# Side chains at the interface of a nanobody and a short chain dehydrogenase-like protein

The target was a bacterial protein, the short chain dehydrogenase-like proteobacteria domain-containing protein.

Target sequence: MAQAVLRVDSLPASAVEAANTFHTEYLPQAVDLLEGDADNLVIVMPAAFYDHADWRRALARDLARAHTPIRVNVIGSDDPDAVTAALAYCDKARGVTGHYLPLNSLGAGDPLASSG

Starting nanobody, numbered sequentially along the chain: DVQLVESGGGLVQAGGSLRLSCAASGFTISKYFMYWGRQAPGKGREWVSGIQLDDDDTAYASSVKGRFTISRDNAKNTLYLQMNNLKPEDTALYYCARLNLDDDNEINHYWGQGTQVTVSS

Predicted complex (target, then binder):
């Protein structure tokens, strides 16, 4: 079984409009992937301000609940390398489902290198 | 203090092998998803390989699958990348990284300074 990935290219800046756009233009694709052979789905969205977190989290939670045992998560990031690492993590992370996962990078080298 | 220190890079002929090491301190590597990434001159960063917490399931970018092997030694708290059949396109700064999902459901990446690998034709 394999991971399915749905990539969202762009969304409106307004959280209400972004949610509407996703549900209108992308949700059918997500459901098609969930009706296939995938054992988990990750929806990759652009990074967004905190006011998008509620609708993204609800989306992940509602899709995961409706399609158990398929795991469903939403990643938010503009950093393709961070996204690739997170996809690899999610692919085998049993028990990680129904989450909105914004990505953070905490620096190069020693995380405390600037202090030391 | 959380630290990741990479070593084992160098100059190698095409077709050769290198083993990279990533010594971790300040945390236990078996409790986190650990991965290797690389950055070639003039290119963006590329994820290379990762190893899951607990069950040590591994994953590889298609460009390195079959040639590279990720592993860890929990007694030494050290992550490894065995690189075989190296090609000039593998030339890059290789870094190891720790990924975790925090209590706020954010994914955090902590990464080292890297070790240079240069593959000559």

All structures and binding outcomes here were computational estimates, and none was measured.

## The binder's loops along the target's strand and helix

The first candidate changed binder leucine 101 to phenylalanine in CDR3. The leucine's contacts were unknown, because the starting design could not be placed reliably on the target. Predicted affinity fell, so the starting design remained the template, the best design so far and the basis for the next candidate. The variant had no reliable placement either, leaving the result unexplained.

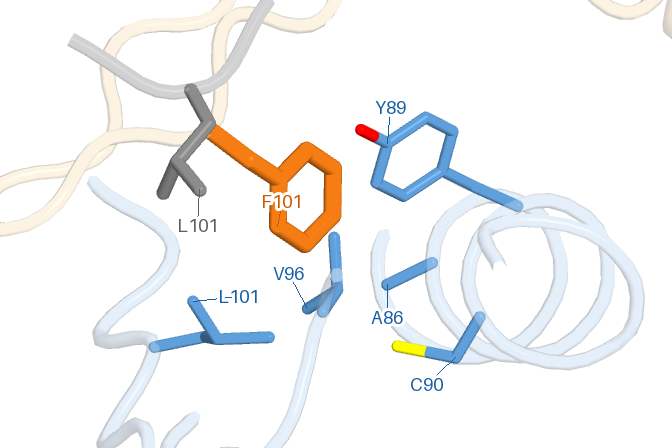
Binder leucine 101 to phenylalanine, with the old side chain gray, the new one orange, and target residues including Tyr89, Val96 and Leu101 blue. Each close-up shows one of several predicted models, with close polar atoms joined by dashes; only those that persist from model to model count as bonds in the text.

Also in CDR3, the binder's glutamate 106, whose partners were likewise unknown, was changed to tyrosine. This was predicted to improve binding, and the candidate became the template. The complex now had a credible arrangement, with the tyrosine against Pro102 and Asn104 on a target strand. Aromatic rings pack well on proline, which may explain the gain.

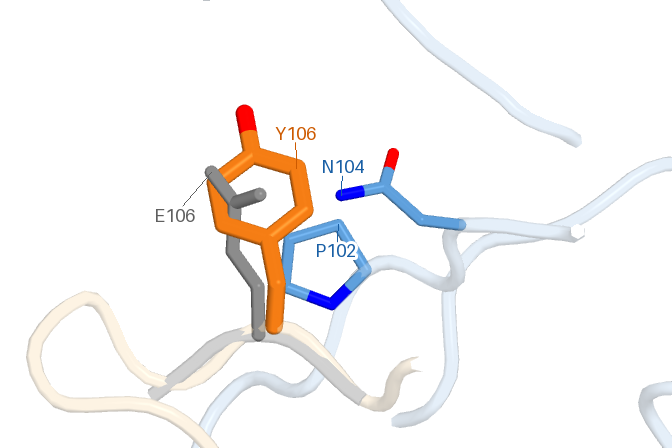
Binder glutamate 106 to tyrosine, beside target Pro102 and Asn104.

In CDR2, glutamine 52 to valine replaced a residue that hydrogen-bonded to the backbone of target Tyr89 and rested against target Lys92. Computed binding went down, and the nanobody could no longer be positioned with confidence. Valine's side chain cannot form hydrogen bonds, so the loss of the amide probably mattered.

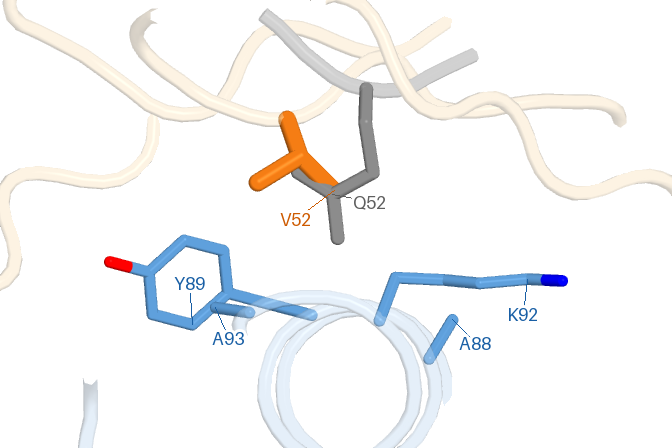
Binder glutamine 52 to valine, with target Ala88, Tyr89, Lys92 and Ala93.

The next replacement was histidine 109 to phenylalanine in CDR3. The histidine touched target Ala82, and its backbone paired with those of target Asn104 and Leu106. Predicted affinity rose sharply, and this candidate became the template. Phenylalanine kept the Ala82 contact and added target Leu103, although the backbone pairing was no longer seen. A nonpolar side chain probably suited this alanine and leucine surface better than a polar imidazole did.

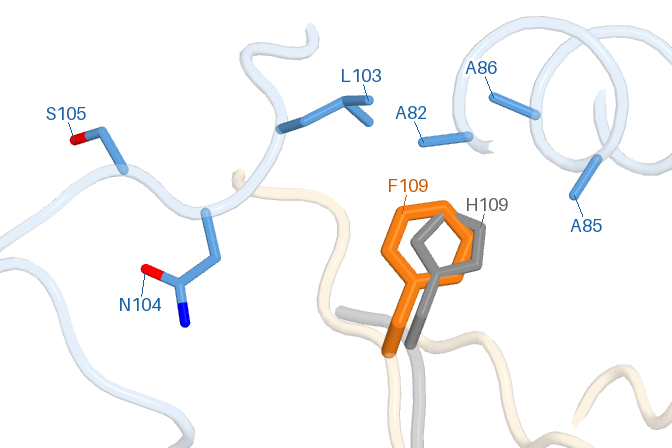
Binder histidine 109 to phenylalanine, among target Ala82, Ala85, Leu103 and Asn104.

## The helix around target Tyr89 and Lys92

Binder glutamine 52 to phenylalanine put a ring in place of the amide that bonded to the backbone of target Tyr89. The replacement was predicted to destabilize the complex. The ring lay against target Tyr89, Lys92 and Ala93, but this broader contact apparently did not repay the missing hydrogen bond.

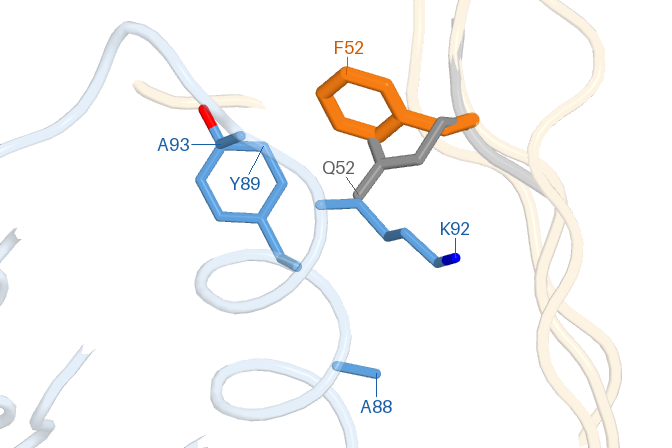
Binder glutamine 52 to phenylalanine, near target Tyr89, Lys92 and Ala93.

In CDR1, phenylalanine 33 to tryptophan enlarged a ring that sat on target Ala88 and Tyr89. This was predicted to be severely damaging. Tryptophan kept both contacts and reached target Lys92, and binder Ile107 now met target Tyr89, but binder Gln52 lost its hydrogen bond. The bulkier ring may have disturbed the fit of that nearby glutamine.

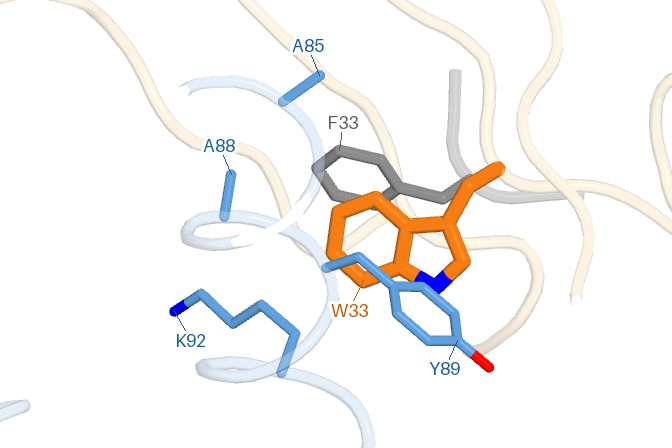
Binder phenylalanine 33 to tryptophan, with target Ala85, Ala88, Tyr89 and Lys92.

Binder glutamine 52 to isoleucine placed a branched hydrocarbon where the glutamine had engaged target Tyr89 and Lys92. Predicted affinity fell, and of those contacts only the one with Lys92 survived. Valine, phenylalanine and isoleucine differ in size and shape, so their shared result pointed to a need for the hydrogen bond.

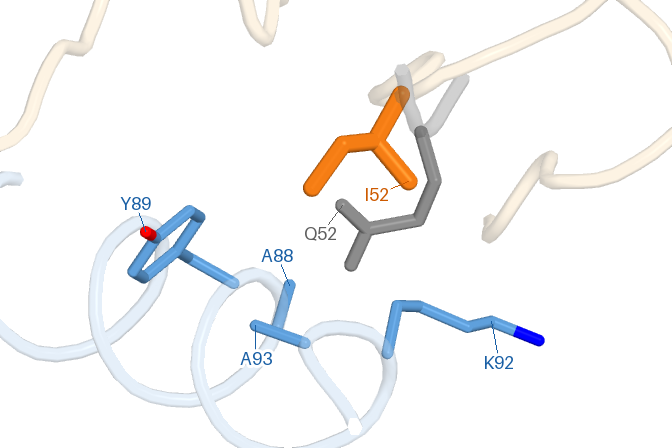
Binder glutamine 52 to isoleucine, beside target Ala88, Tyr89, Lys92 and Ala93.

## The flanks of CDR3 and the helix face

One candidate combined two CDR3 replacements, asparagine 100 to glutamate and phenylalanine 109 to leucine. The asparagine had no consistent partner, while the phenylalanine touched target Ala82 and Leu103. Computed binding went up, and both replacements joined Tyr106 in the template.

Binder Leu109 kept the contact with target Ala82 and regained the backbone pairing with target Asn104 and Leu106, whereas binder Glu100 found no lasting contact. Elsewhere, binder Leu99 left target Ala85, and binder Leu101 eased away from target Leu101. The restored pairing may have helped, but neither replacement was tried alone, so neither could take the credit.

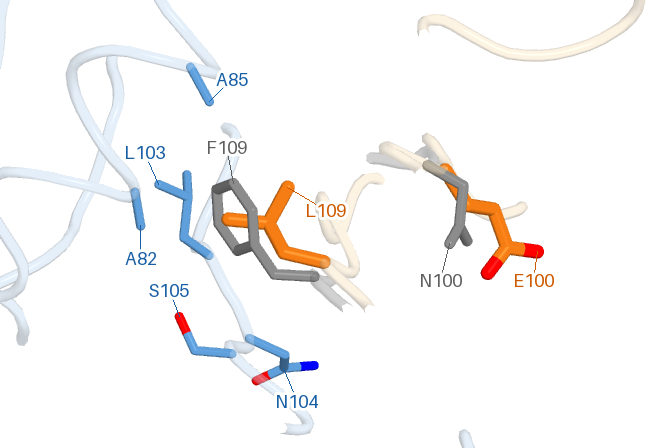
Binder phenylalanine 109 to leucine and asparagine 100 to glutamate, with target Ala82, Leu103 and Asn104.

Binder phenylalanine 33 to leucine put a smaller side chain at the position covering target Ala88 and Tyr89. It was predicted to impair binding greatly. Leucine reached only Tyr89, binder Arg45 and Gln52 lost hydrogen bonds, and binder Asn105 came away from target Leu101. New contacts from binder Tyr95 to target Asp81 and from binder Leu99 to target Ala85 evidently did not compensate. Together with the tryptophan result, this suggested a site closely matched to a phenyl ring.

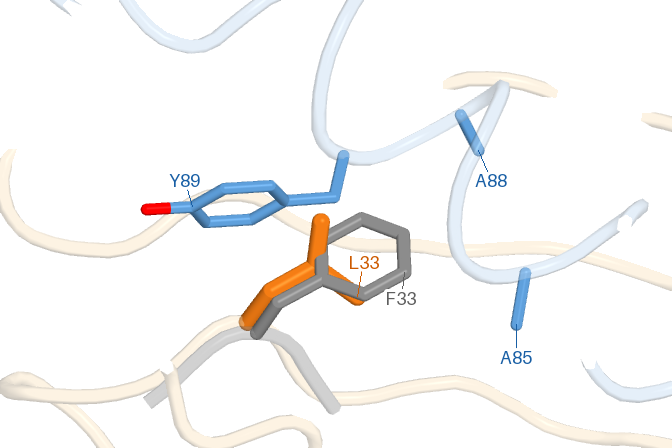
Binder phenylalanine 33 to leucine, near target Ala85, Ala88 and Tyr89.

Binder leucine 101 to isoleucine altered a residue that only grazed target Tyr89, Val96 and Leu101. Computed binding went down. Isoleucine sat more firmly on target Tyr89 and Leu101, and binder Asp57 gained a salt bridge to target Arg94. However, binder Leu109 lost its backbone bond to target Asn104, and binder Trp111 left target Ser105. Closer local packing may have come at the expense of alignment along the strand.

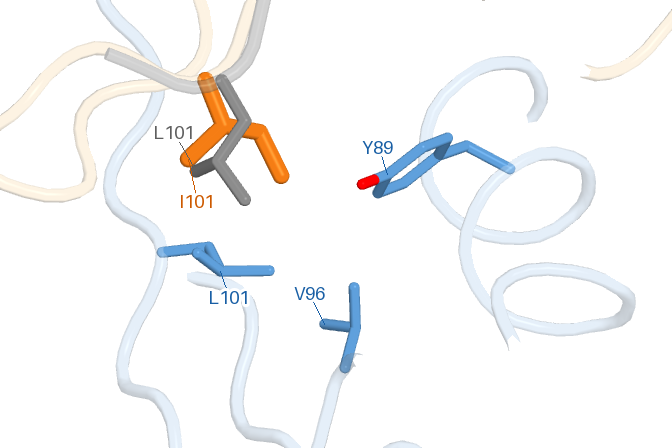
Binder leucine 101 to isoleucine, with target Tyr89, Val96 and Leu101.

The binder's leucine 99, which leaned on target Tyr89, was next changed to phenylalanine. This was predicted to be damaging. The ring spread across target Ala85, Ala86 and Tyr89, but binder Leu109 lost its backbone pairing and binder Tyr110 left target Leu106. Added bulk against the helix plausibly displaced the far end of CDR3.

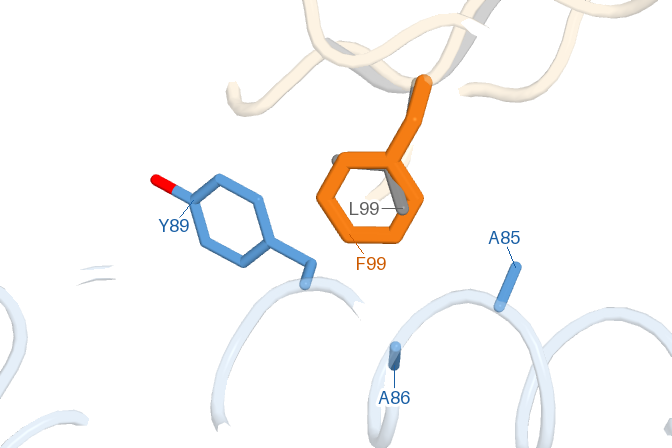
Binder leucine 99 to phenylalanine, beside target Ala85, Ala86 and Tyr89.

Binder aspartate 55 to leucine was paired with tyrosine 110 to glycine. The aspartate, in CDR2, brushed target Arg94, and the tyrosine, in CDR3, lay against target Leu106. Predicted affinity fell steeply, and no dependable model of the complex emerged. Glycine would remove side-chain packing and loosen the backbone, but its effect could not be separated from that of the leucine.

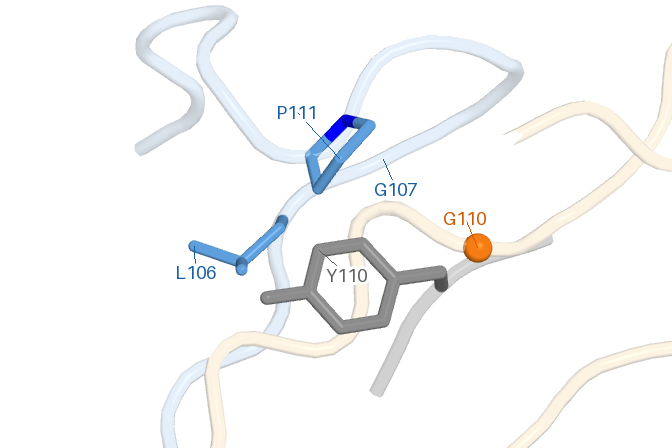
Binder tyrosine 110 to glycine, overlaid on the template's pose, with target Leu106, Gly107 and Pro111.

Binder leucine 99 to isoleucine moved the branch point of a side chain resting on target Tyr89. The change was predicted to destabilize the complex markedly. Isoleucine still touched Tyr89, and binder Ile107 gained target Ala86, but binder Phe33 left target Ala88, and binder Arg45 and Gln52 lost hydrogen bonds. As with phenylalanine here, a different shape seemed to unsettle contacts well beyond the replaced residue.

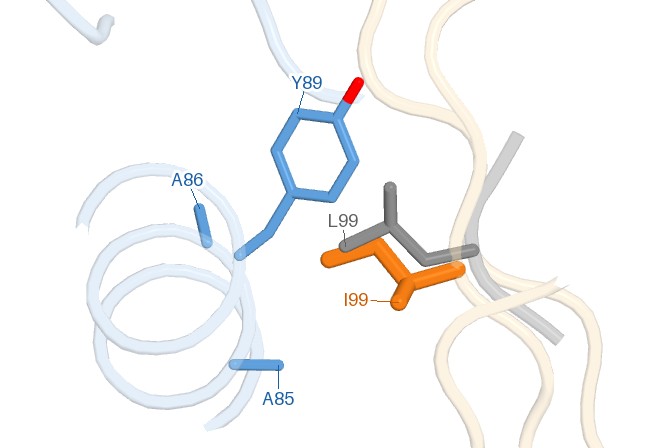
Binder leucine 99 to isoleucine, near target Ala85, Ala86 and Tyr89.

## The strand edge and the neighbouring loops

Another candidate joined binder aspartate 55 to leucine with asparagine 105 to aspartate. Asp55 scarcely reached target Arg94, while Asn105 in CDR3 hydrogen-bonded to target His99 and touched target Leu101. Computed binding dropped substantially. The new aspartate kept both interactions and also packed against His99, and the leucine had no regular partner. Binder Gln52 lost its hold on target Tyr89 and Lys92, and binder Trp111 left target Gly107. Either a disturbed CDR2 or the new charge in CDR3 could have been responsible.

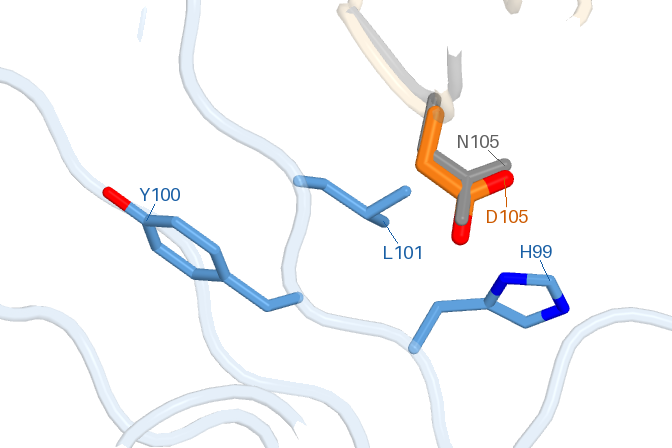
Binder asparagine 105 to aspartate, with target His99, Tyr100 and Leu101.

Binder phenylalanine 33 to tryptophan was then combined with tyrosine 106 to valine. The phenylalanine contacted target Ala88 and Tyr89, and the tyrosine target Pro102 and Asn104. The pair was predicted to be highly damaging. Tryptophan met Tyr89 and Lys92 on the helix, valine retained only Pro102, and binder Gln52 and Asn105 lost their hydrogen bonds. Tryptophan alone had already carried a large predicted cost, so valine's share remained uncertain.

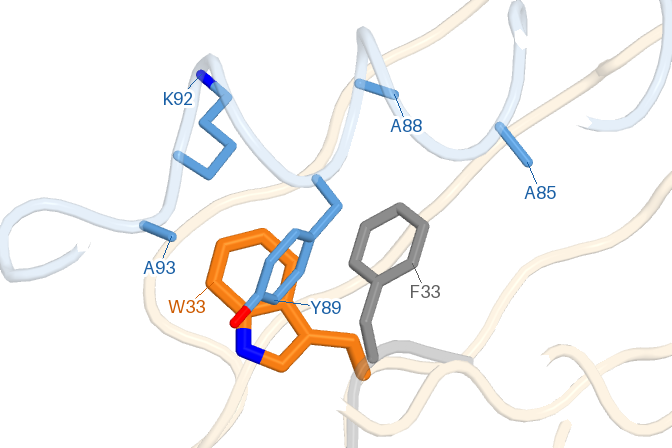
Binder phenylalanine 33 to tryptophan, among target Ala88, Tyr89, Lys92 and Ala93.

Binder leucine 109 to lysine introduced a charge at the residue that touched target Ala82 and paired with the backbone of target Asn104 and Leu106. Predicted affinity fell sharply. Lysine kept the pairing and formed salt bridges with target Asp79 and Asp81, but it left Ala82. Amid other shifts, binder Arg45 lost its backbone hydrogen bond to target Asp81. The lysine probably gave up useful nonpolar packing, and it may have competed with Arg45 for the same aspartates.

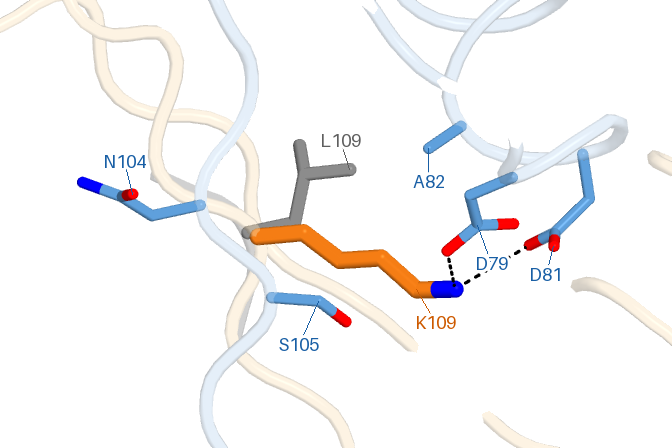
Binder leucine 109 to lysine, beside target Asp79, Asp81, Ala82 and Asn104.

Binder asparagine 105 to glycine removed the side chain that engaged target His99 and Leu101. This was predicted to impair binding severely. Glycine made only glancing contact with target Tyr100, Leu101 and Pro102, and binder Arg45 lost its salt bridge to target Asp79. The missing hydrogen bond and a more flexible loop were both plausible causes.

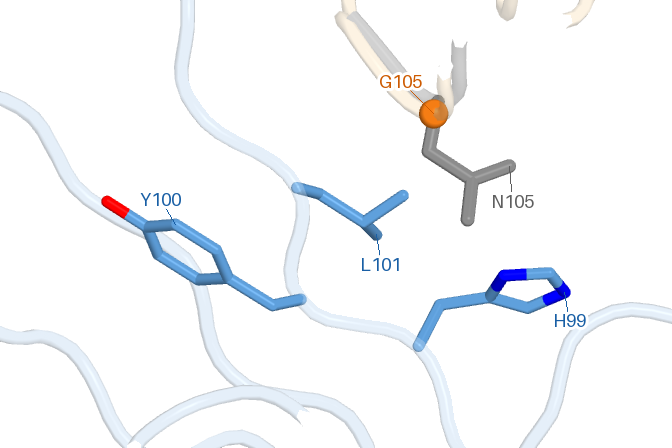
Binder asparagine 105 to glycine, near target His99, Tyr100 and Leu101.

Leucine 53 to threonine in CDR2 came together with asparagine 108 to valine in CDR3. The leucine lightly touched target Tyr89, while the asparagine hydrogen-bonded to target Asn104 and lay against target Leu106. Computed binding went down by a wide margin. Threonine held no persistent contact and valine merely skimmed Asn104, although binder Leu99 and Leu101 gained some packing. Losing the asparagine's interactions was a likely cause, but the two replacements were not separated.

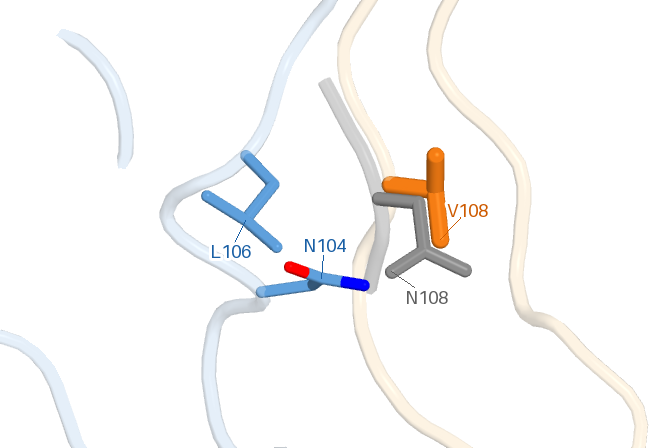
Binder asparagine 108 to valine, with target Asn104 and Leu106.

## The whole interface

The best design carried glutamate 106 to tyrosine, asparagine 100 to glutamate and, by way of phenylalanine, histidine 109 to leucine. Its predicted binding was far better than that of the starting design, and its interface was modelled with confidence.

Best design: DVQLVESGGGLVQAGGSLRLSCAASGFTISKYFMYWGRQAPGKGREWVSGIQLDDDDTAYASSVKGRFTISRDNAKNTLYLQMNNLKPEDTALYYCARLELDDDNYINLYWGQGTQVTVSS

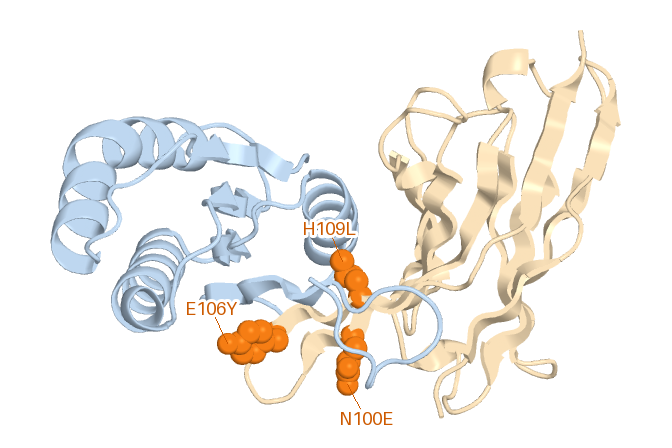
The whole final complex, with the target pale blue, the binder pale orange, and side chains that differ from the start as orange spheres.

Along the target's helix, the predictions favored closely fitted binder side chains: phenylalanine at 33, leucine at 99, and a glutamine at 52 to bond with the backbone of target Tyr89. Leucine was also preferred at binder position 101, despite its light contact. Binder Tyr35 and Trp47 covered more of the helix, and binder Arg45 formed salt bridges with target Asp79 and Asp81, though these three were never varied.

Along the strand, the favored design paired the backbone of binder Ile107 and Leu109 with that of target Pro102, Asn104 and Leu106. In the binder, the predictions preferred asparagine at 105, tyrosine at 106 and a nonpolar side chain at 109. Support for keeping binder Asn108 and Tyr110 came only from paired replacements.

The predictions argued against hydrophobic residues at binder position 52, resizing 33, reshaping 99, glycine at 105 and lysine at 109. Extra local contact generally did not pay when hydrogen bonds elsewhere in the interface were lost.